A nanobody against a helical face of chloramphenicol resistance protein

The target was chloramphenicol resistance protein, or possibly one domain of it: MTVSESVIRWLKGFDASRLKTVNTDMLTADVKSYALIKEPVQNVQSFLSGRKIITDHFTLMARLSSKTDSTRIGNSGFGEALADWIGVQNAAGNYPAVEDAKVQEISVTTPFYLGKSEENDSLYQMTVAIKYMKEN

The starting binder was a nanobody of 118 residues: QVQLVESGGGLVQAGGSLRLSCAASGFTSGSPTIAWFRRAPGKEREFVAAINLKGGITFYTDSVKGRFTISRDHAKNTVSLQMNSLRPEDTAVYYCATYSRSRKKLYWGQGTRVTVSA

The two are predicted to dock like this:
Amino acid sequence: MTVSESVIRWLKGFDASRLKTVNTDMLTADVKSYALIKEPVQNVQSFLSGRKIITDHFTLMARLSSKTDSTRIGNSGFGEALADWIGVQNAAGNYPAVEDAKVQEISVTTPFYLGKSEENDSLYQMTVAIKYMKEN
Amino acid sequence: QVQLVESGGGLVQAGGSLRLSCAASGFTSGSPTIAWFRRAPGKEREFVAAINLKGGITFYTDSVKGRFTISRDHAKNTVSLQMNSLRPEDTAVYYCATYSRSRKKLYWGQGTRVTVSA
Repeated sequence: MTVSESVIRWLKGFDASRLKTVNTDMLTADVKSYALIKEPVQNVQSFLSGRKIITDHFTLMARLSSKTDSTRIGNSGFGEALADWIGVQNAAGNYPAVEDAKVQEISVTTPFYLGKSEENDSLYQMTVAIKYMKEN
Repeated sequence: QVQLVESGGGLVQAGGSLRLSCAASGFTSGSPTIAWFRRAPGKEREFVAAINLKGGITFYTDSVKGRFTISRDHAKNTVSLQMNSLRPEDTAVYYCATYSRSRKKLYWGQGTRVTVSA
């Protein structure tokens, strides 16, 4: 199971019904669709013991209705709640389960924001970093 | 200084109900989230439910959805966890916690014990 799949499974703890389908690396055209896109940059710190500390970066993208001010306000509330949920889980030590690794931190690096506006819907995005340790 | 006081724990038979309360003080109006966690015997502390006080948005772990309801009493500055259809697996010490966005930390209460007998 990839790090992406682990993060998606973990995020469903926030709102499994709203996040029941989260695609990897591609967002569909459907309204209320979500994707977790792995960013190409990976930070790796290597130790003489063979231990590594790895930071992966992800963009969570959402295509949401944005026709009205009340809809856009609701989208902002969703983003704030998700960021808080991630913060609560991180502070409690509740992490995604990453195969053969110990997760040390998961955090929102860029809060949920409107990335691209279209006629009846908009693309929103949030960035998340996960830091984990692998021993060899 | 932040203070959290839990109450409402006790012994109850399976299928029964309990209502836990958390009185929180010393936090600014910018502190958005109150959470409940639980620690069963021999297990690590796990997330149960939370409420974002600004927007009233609630979150639940899957095993309690439909049975537990988190809510707030704005006048009393308390957060409650209504626990219905209790199961022996719900036996734990329940902790109230408040999340500080600025410090990225949880602050914990002392806990209240819930025992669900078969």

The site comprised a helical stretch of the target from G77 to A92, with F14 alongside. It offered small and hydrophobic residues and two acids, E80 and D84. The binder met it with all three complementarity-determining regions (CDRs) and its framework residues F37 and F47.

All structures, and all judgments of whether binding rose, fell or held, were computed rather than measured. Each candidate was made by mutating the best design so far. Numbering is sequential along each chain and follows no antibody scheme.

The first candidate was Y99H+L106V, in CDR3, where Y99 had rested on target G87, V88 and A91, and L106 on A91 and A92. The pair was predicted to weaken binding and was dropped. No reliable pose emerged, so contacts could not explain the loss or assign it to either mutation.

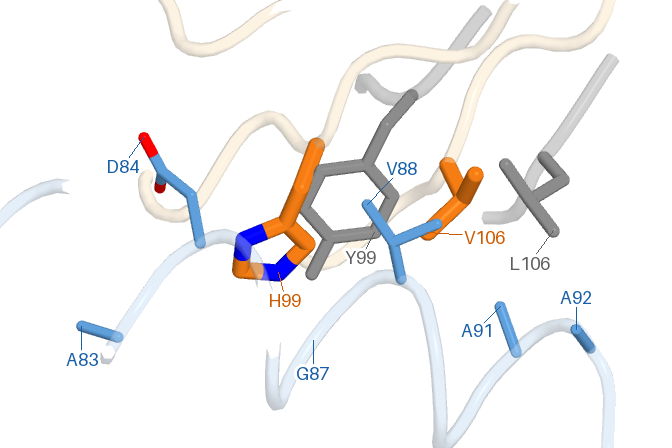
Y99H+L106V is shown near target G87, V88, A91 and A92, with old side chains gray, new ones orange and target residues blue. These views use one predicted model apiece and draw its polar contacts as dashes; the description keeps to bonds found in a majority of the models.

N52S shortened a CDR2 residue that had hydrogen-bonded to target D84. The variant was modelled as roughly affinity-neutral, and N52 stayed. Serine only grazed target A81, and binder F47 left target V88, suggesting that neither lost contact had contributed much.

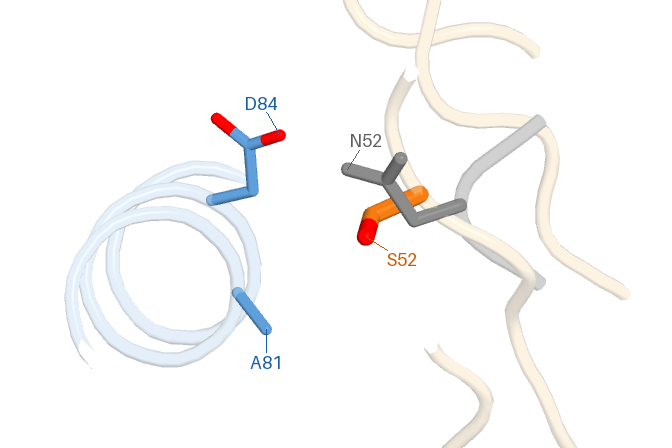
N52S is shown with target A81 and D84.

K54R+F59I changed two CDR2 residues: K54 had no lasting partner, while F59 lay against target F14, A81 and W85. Predicted affinity improved, and both mutations were carried forward. R54 formed a salt bridge with target E80, and I59 kept F14 and W85 but not A81. Binder F47 lost target V88. Either the charge pair or the trimmer hydrophobic side chain could have helped.

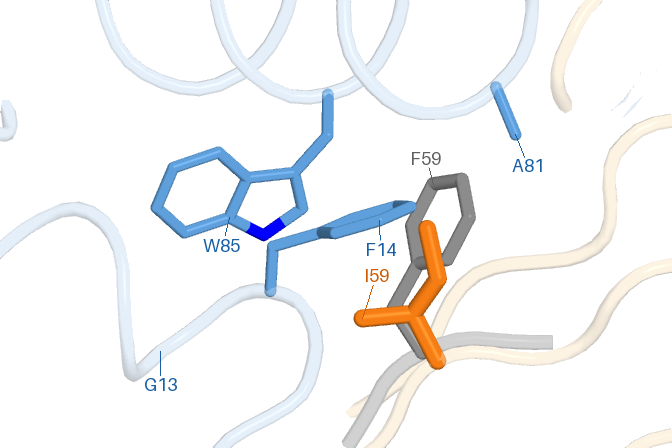
F59I is shown with target G13, F14, A81 and W85.

I57A cut back a CDR2 side chain that had covered target G77 and A81. It weakened predicted binding and was rejected. Alanine scarcely reached either residue, and binder L106 lost target V88. Gains elsewhere, including a salt bridge from binder K65 to target D15, apparently did not repay the lost packing.

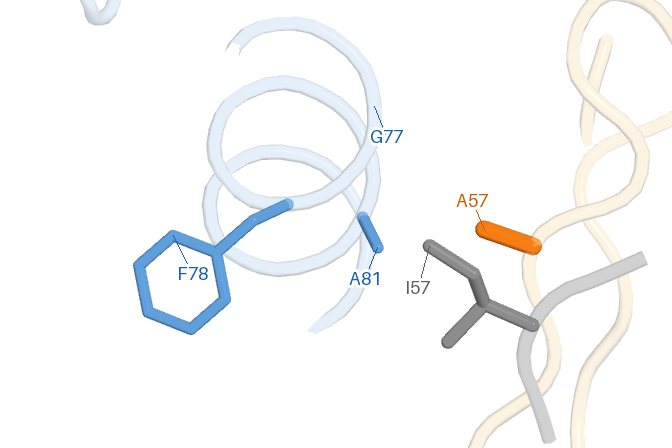
I57A is shown with target G77, F78 and A81.

A35K replaced a CDR1 alanine that had just brushed target V88. The change was computed to be strongly affinity-reducing and was discarded. The variant could not be placed with confidence, but a long, charged side chain probably found neither room nor a partner beside the valine.

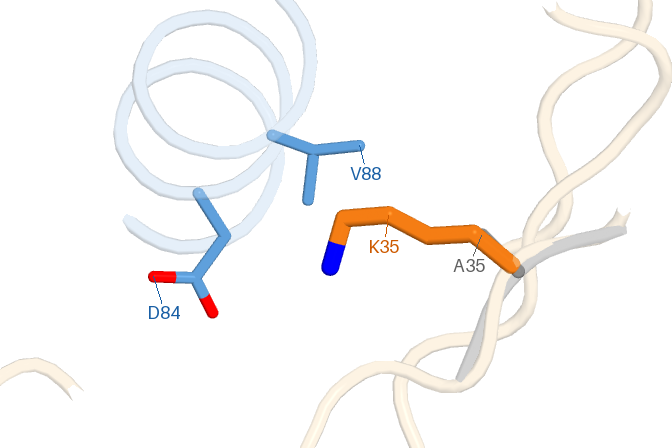
A35K is shown near target D84 and V88, with the variant laid onto the earlier design's pose.

R101K exchanged a CDR3 arginine that had both leaned on target D84 and formed a salt bridge with it. Predicted affinity was left about as it was, and R101 remained. Lysine kept the bridge without the packing, which suggested that charge was the main requirement.

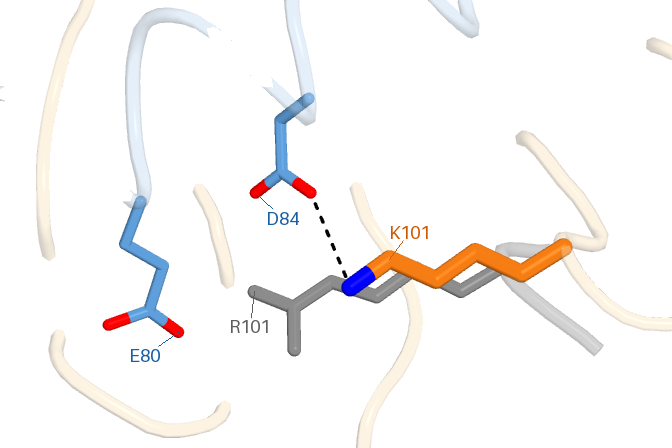
R101K is shown with target E80 and D84.

I59R altered the binder's contact with target F14 and W85. It was predicted to weaken binding and was not kept. Arginine retained only F14, and its charged tip was presumably a poor match for this aromatic patch.

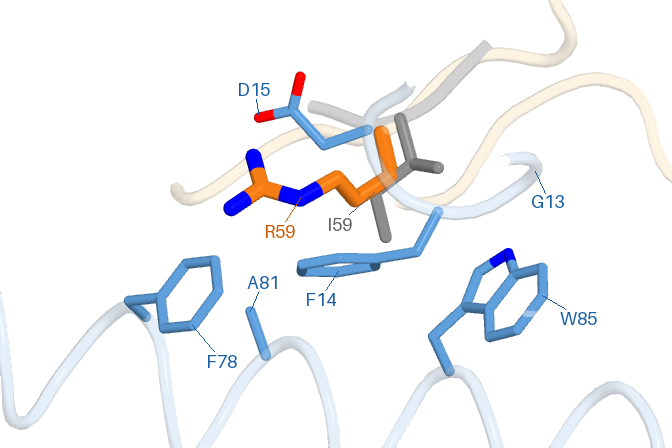
I59R is shown with target F14, D15 and W85.

N52H put an imidazole ring in place of the amide that had hydrogen-bonded to target D84. In the modelled complex the change was affinity-enhancing, and it was adopted. Histidine lay against target E80, A81 and D84, and this broader contact seemed worth more than the hydrogen bond.

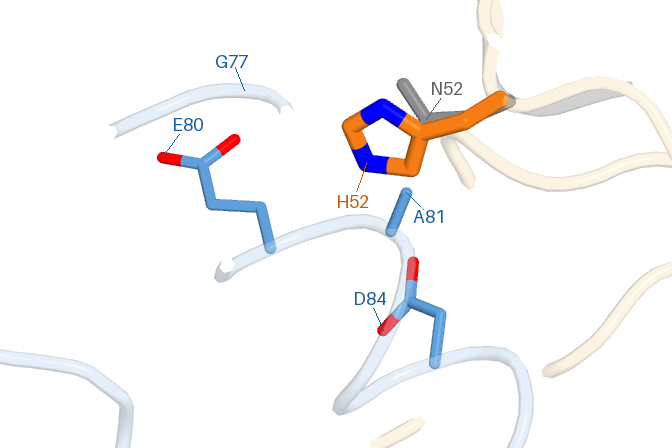
N52H is shown with target G77, E80, A81 and D84.

G55A added a methyl group at a CDR2 position with no persistent target contact. Computed affinity improved, making this the best design so far. The methyl settled on target G77, probably filling the shallow hollow that a glycine leaves on a helix.

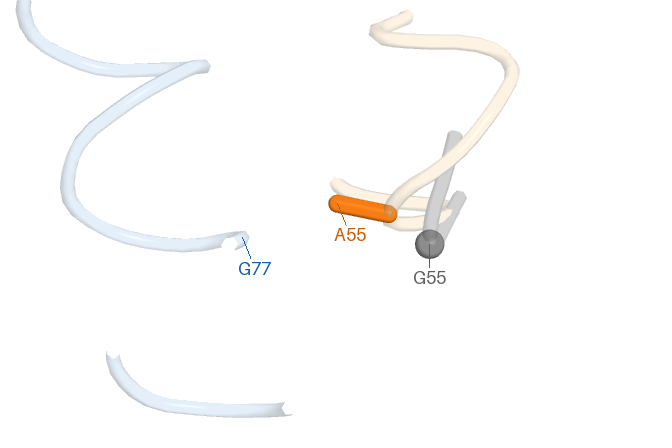
G55A is shown with target G77.

A55L enlarged that side chain over target G77. It weakened predicted binding, so alanine stayed. Leucine reached target E80 as well as G77, but binder H52 lost E80, and binder T33 and Y99 lost their packing against D84. The extra bulk appeared to unsettle the surrounding fit.

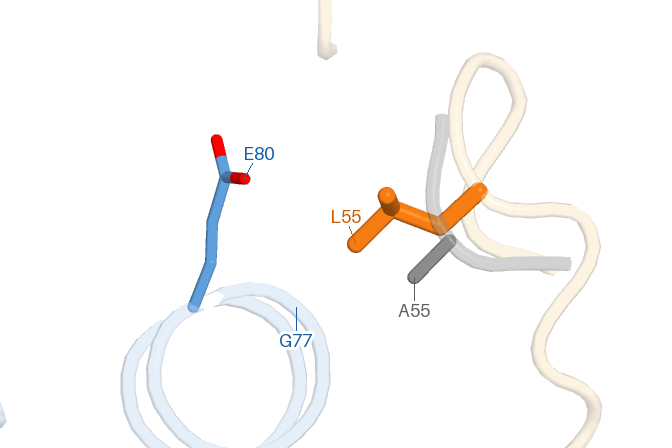
A55L is shown with target G77 and E80.

I59L moved the branch point of the side chain touching target F14 and W85. The variant was modelled as affinity-reducing and was set aside. Leucine touched the same residues, so the contacts did not explain the difference.

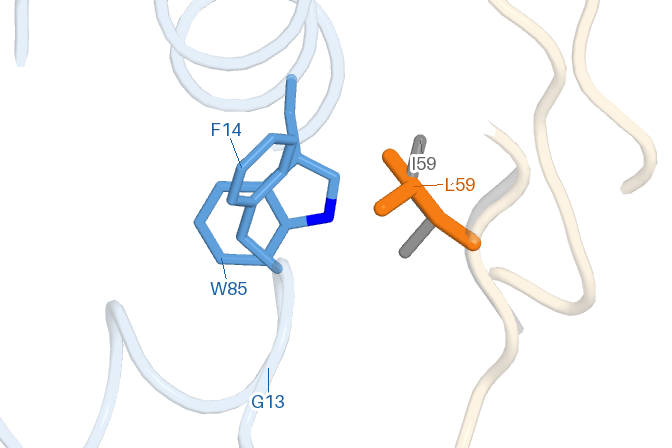
I59L is shown with target G13, F14 and W85.

I59F restored the original ring where isoleucine had met target F14 and W85. Predicted affinity fell, and I59 was retained. Phenylalanine kept both partners and added target A81, so shape seemed to matter more than reach. This single reversion indicated that isoleucine had an advantage of its own, at least in this background.

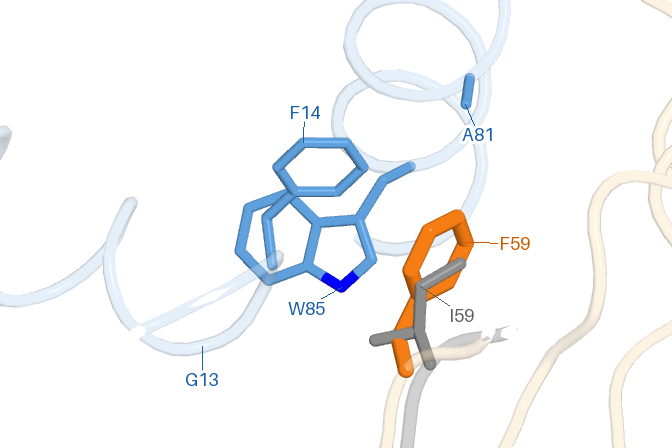
I59F is shown with target G13, F14, A81 and W85.

H52N+I59F reverted both H52, which lay on target E80 and A81, and I59, which lay on F14 and W85. The pair was predicted to weaken binding greatly and was rejected. N52 touched A81 and regained its hydrogen bond to target D84, F59 added A81, and binder T33 lost its packing on D84. The loss exceeded that from I59F alone, again suggesting a role for histidine.

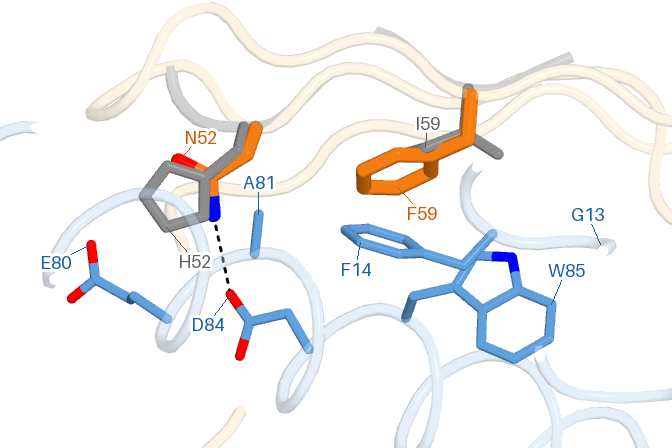
H52N+I59F is shown with target F14, E80, A81, D84 and W85.

I57W replaced an isoleucine that by then nestled among target F14, F78 and A81. The change was computed to be affinity-reducing and was dropped. Tryptophan spread over target F14, D84, W85 and V88 and hydrogen-bonded to the A81 backbone, while binder H52 gained a hydrogen bond to D84. Contact with F78 was lost, perhaps because the indole was too large for isoleucine's niche.

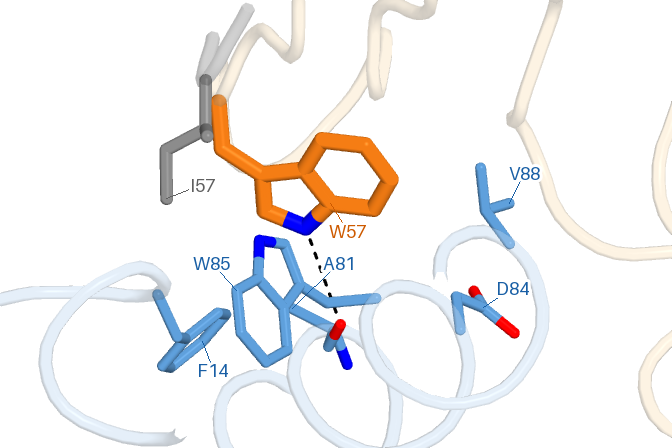
I57W is shown with target F14, A81, D84, W85 and V88, with the old binder laid onto the new pose.

I59F+L106I changed I59, on target F14 and W85, together with L106, on target V88, A91 and A92. Predicted affinity declined, and neither mutation was kept. The binder shifted, bringing F59 against target F14, D15, R18, F78 and A81. Binder P32 and F47 gained contacts, but I106 and F37 missed target A92, H52 left A81, and A55 left G77. The new pose apparently gave up more than it gained.

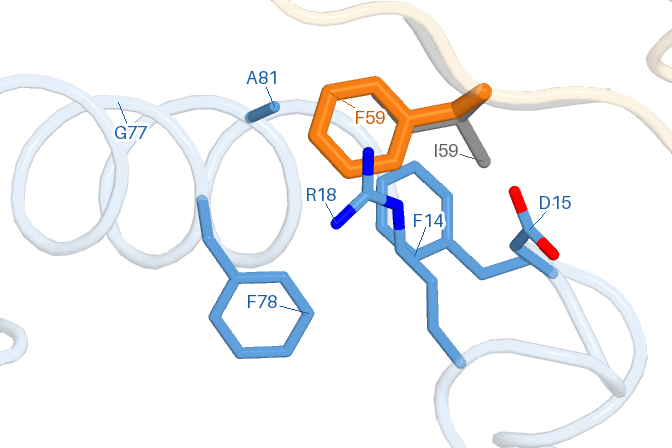
I59F is shown with target F14, D15, R18, F78 and A81, with the old binder laid onto the new pose.

Y99S removed the CDR3 ring that had spanned target D84, G87 and V88. It sharply weakened predicted binding and was discarded. Serine hardly reached V88, and binder R101 lost its salt bridge to D84, although binder H52 and R103 made new contacts with that acid. The ring probably both covered the helix and helped to position R101.

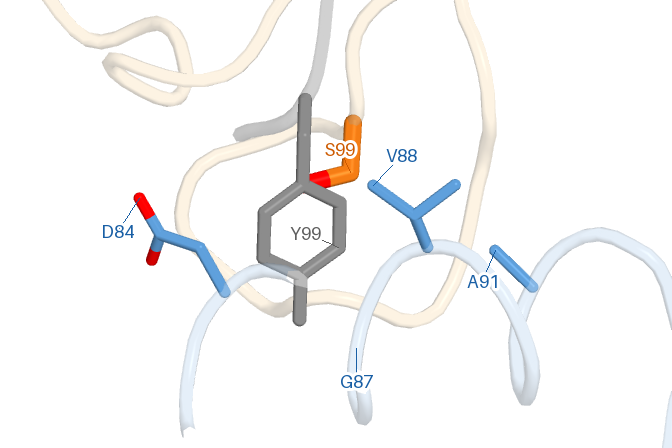
Y99S is shown with target D84, G87, V88 and A91.

H52Y+I57Y introduced tyrosines where H52 had touched target E80 and A81, and I57 had touched F14, F78 and A81. The variant was modelled as affinity-reducing and was not adopted. Y52 traded E80 for target D84, Y57 kept its partners and hydrogen-bonded to target D15, and binder T33 lost its packing on D84. Crowding was plausible, though neither mutation could be singled out.

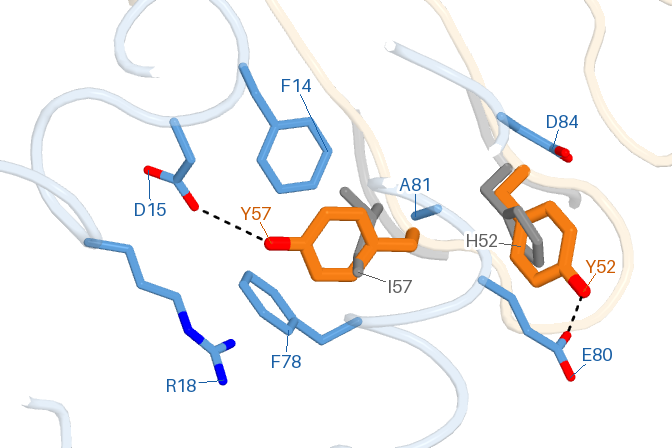
H52Y+I57Y is shown with target F14, D15, F78, E80, A81 and D84.

The best design overall carried N52H+K54R+G55A+F59I. It was predicted to bind far better than the start, and its interface was modelled with moderate confidence.

Its sequence was: QVQLVESGGGLVQAGGSLRLSCAASGFTSGSPTIAWFRRAPGKEREFVAAIHLRAGITIYTDSVKGRFTISRDHAKNTVSLQMNSLRPEDTAVYYCATYSRSRKKLYWGQGTRVTVSA

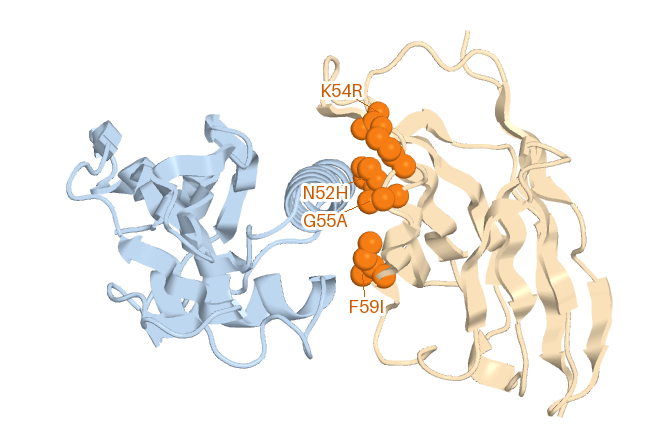
The final complex is shown with the target pale blue, the binder pale orange and the side chains that differ from the start as orange spheres.

Against this target, the predictions favored closely sized side chains along the helix, with polar partners for its acids. In CDR2 that meant histidine at 52 over target E80 and A81, alanine at 55 on G77, and isoleucines at 57 and 59 against the patch formed by F14, F78 and W85. Further along, binder Y99, L106 and F37 supplied aromatic and aliphatic cover around target V88. Binder S31 and T33 hydrogen-bonded to target D84, while R54 paired with E80 and R101 with both acids. Lysine served about as well at 101, and R54 was never tested alone.

The predictions disfavored lysine at binder position 35 and serine in place of the ring at 99 especially strongly. They also ran against leucine at 55, a much smaller or larger residue at 57, and every alternative to isoleucine tried at 59. Extra contacts from a bulkier side chain were no guarantee of better predicted binding.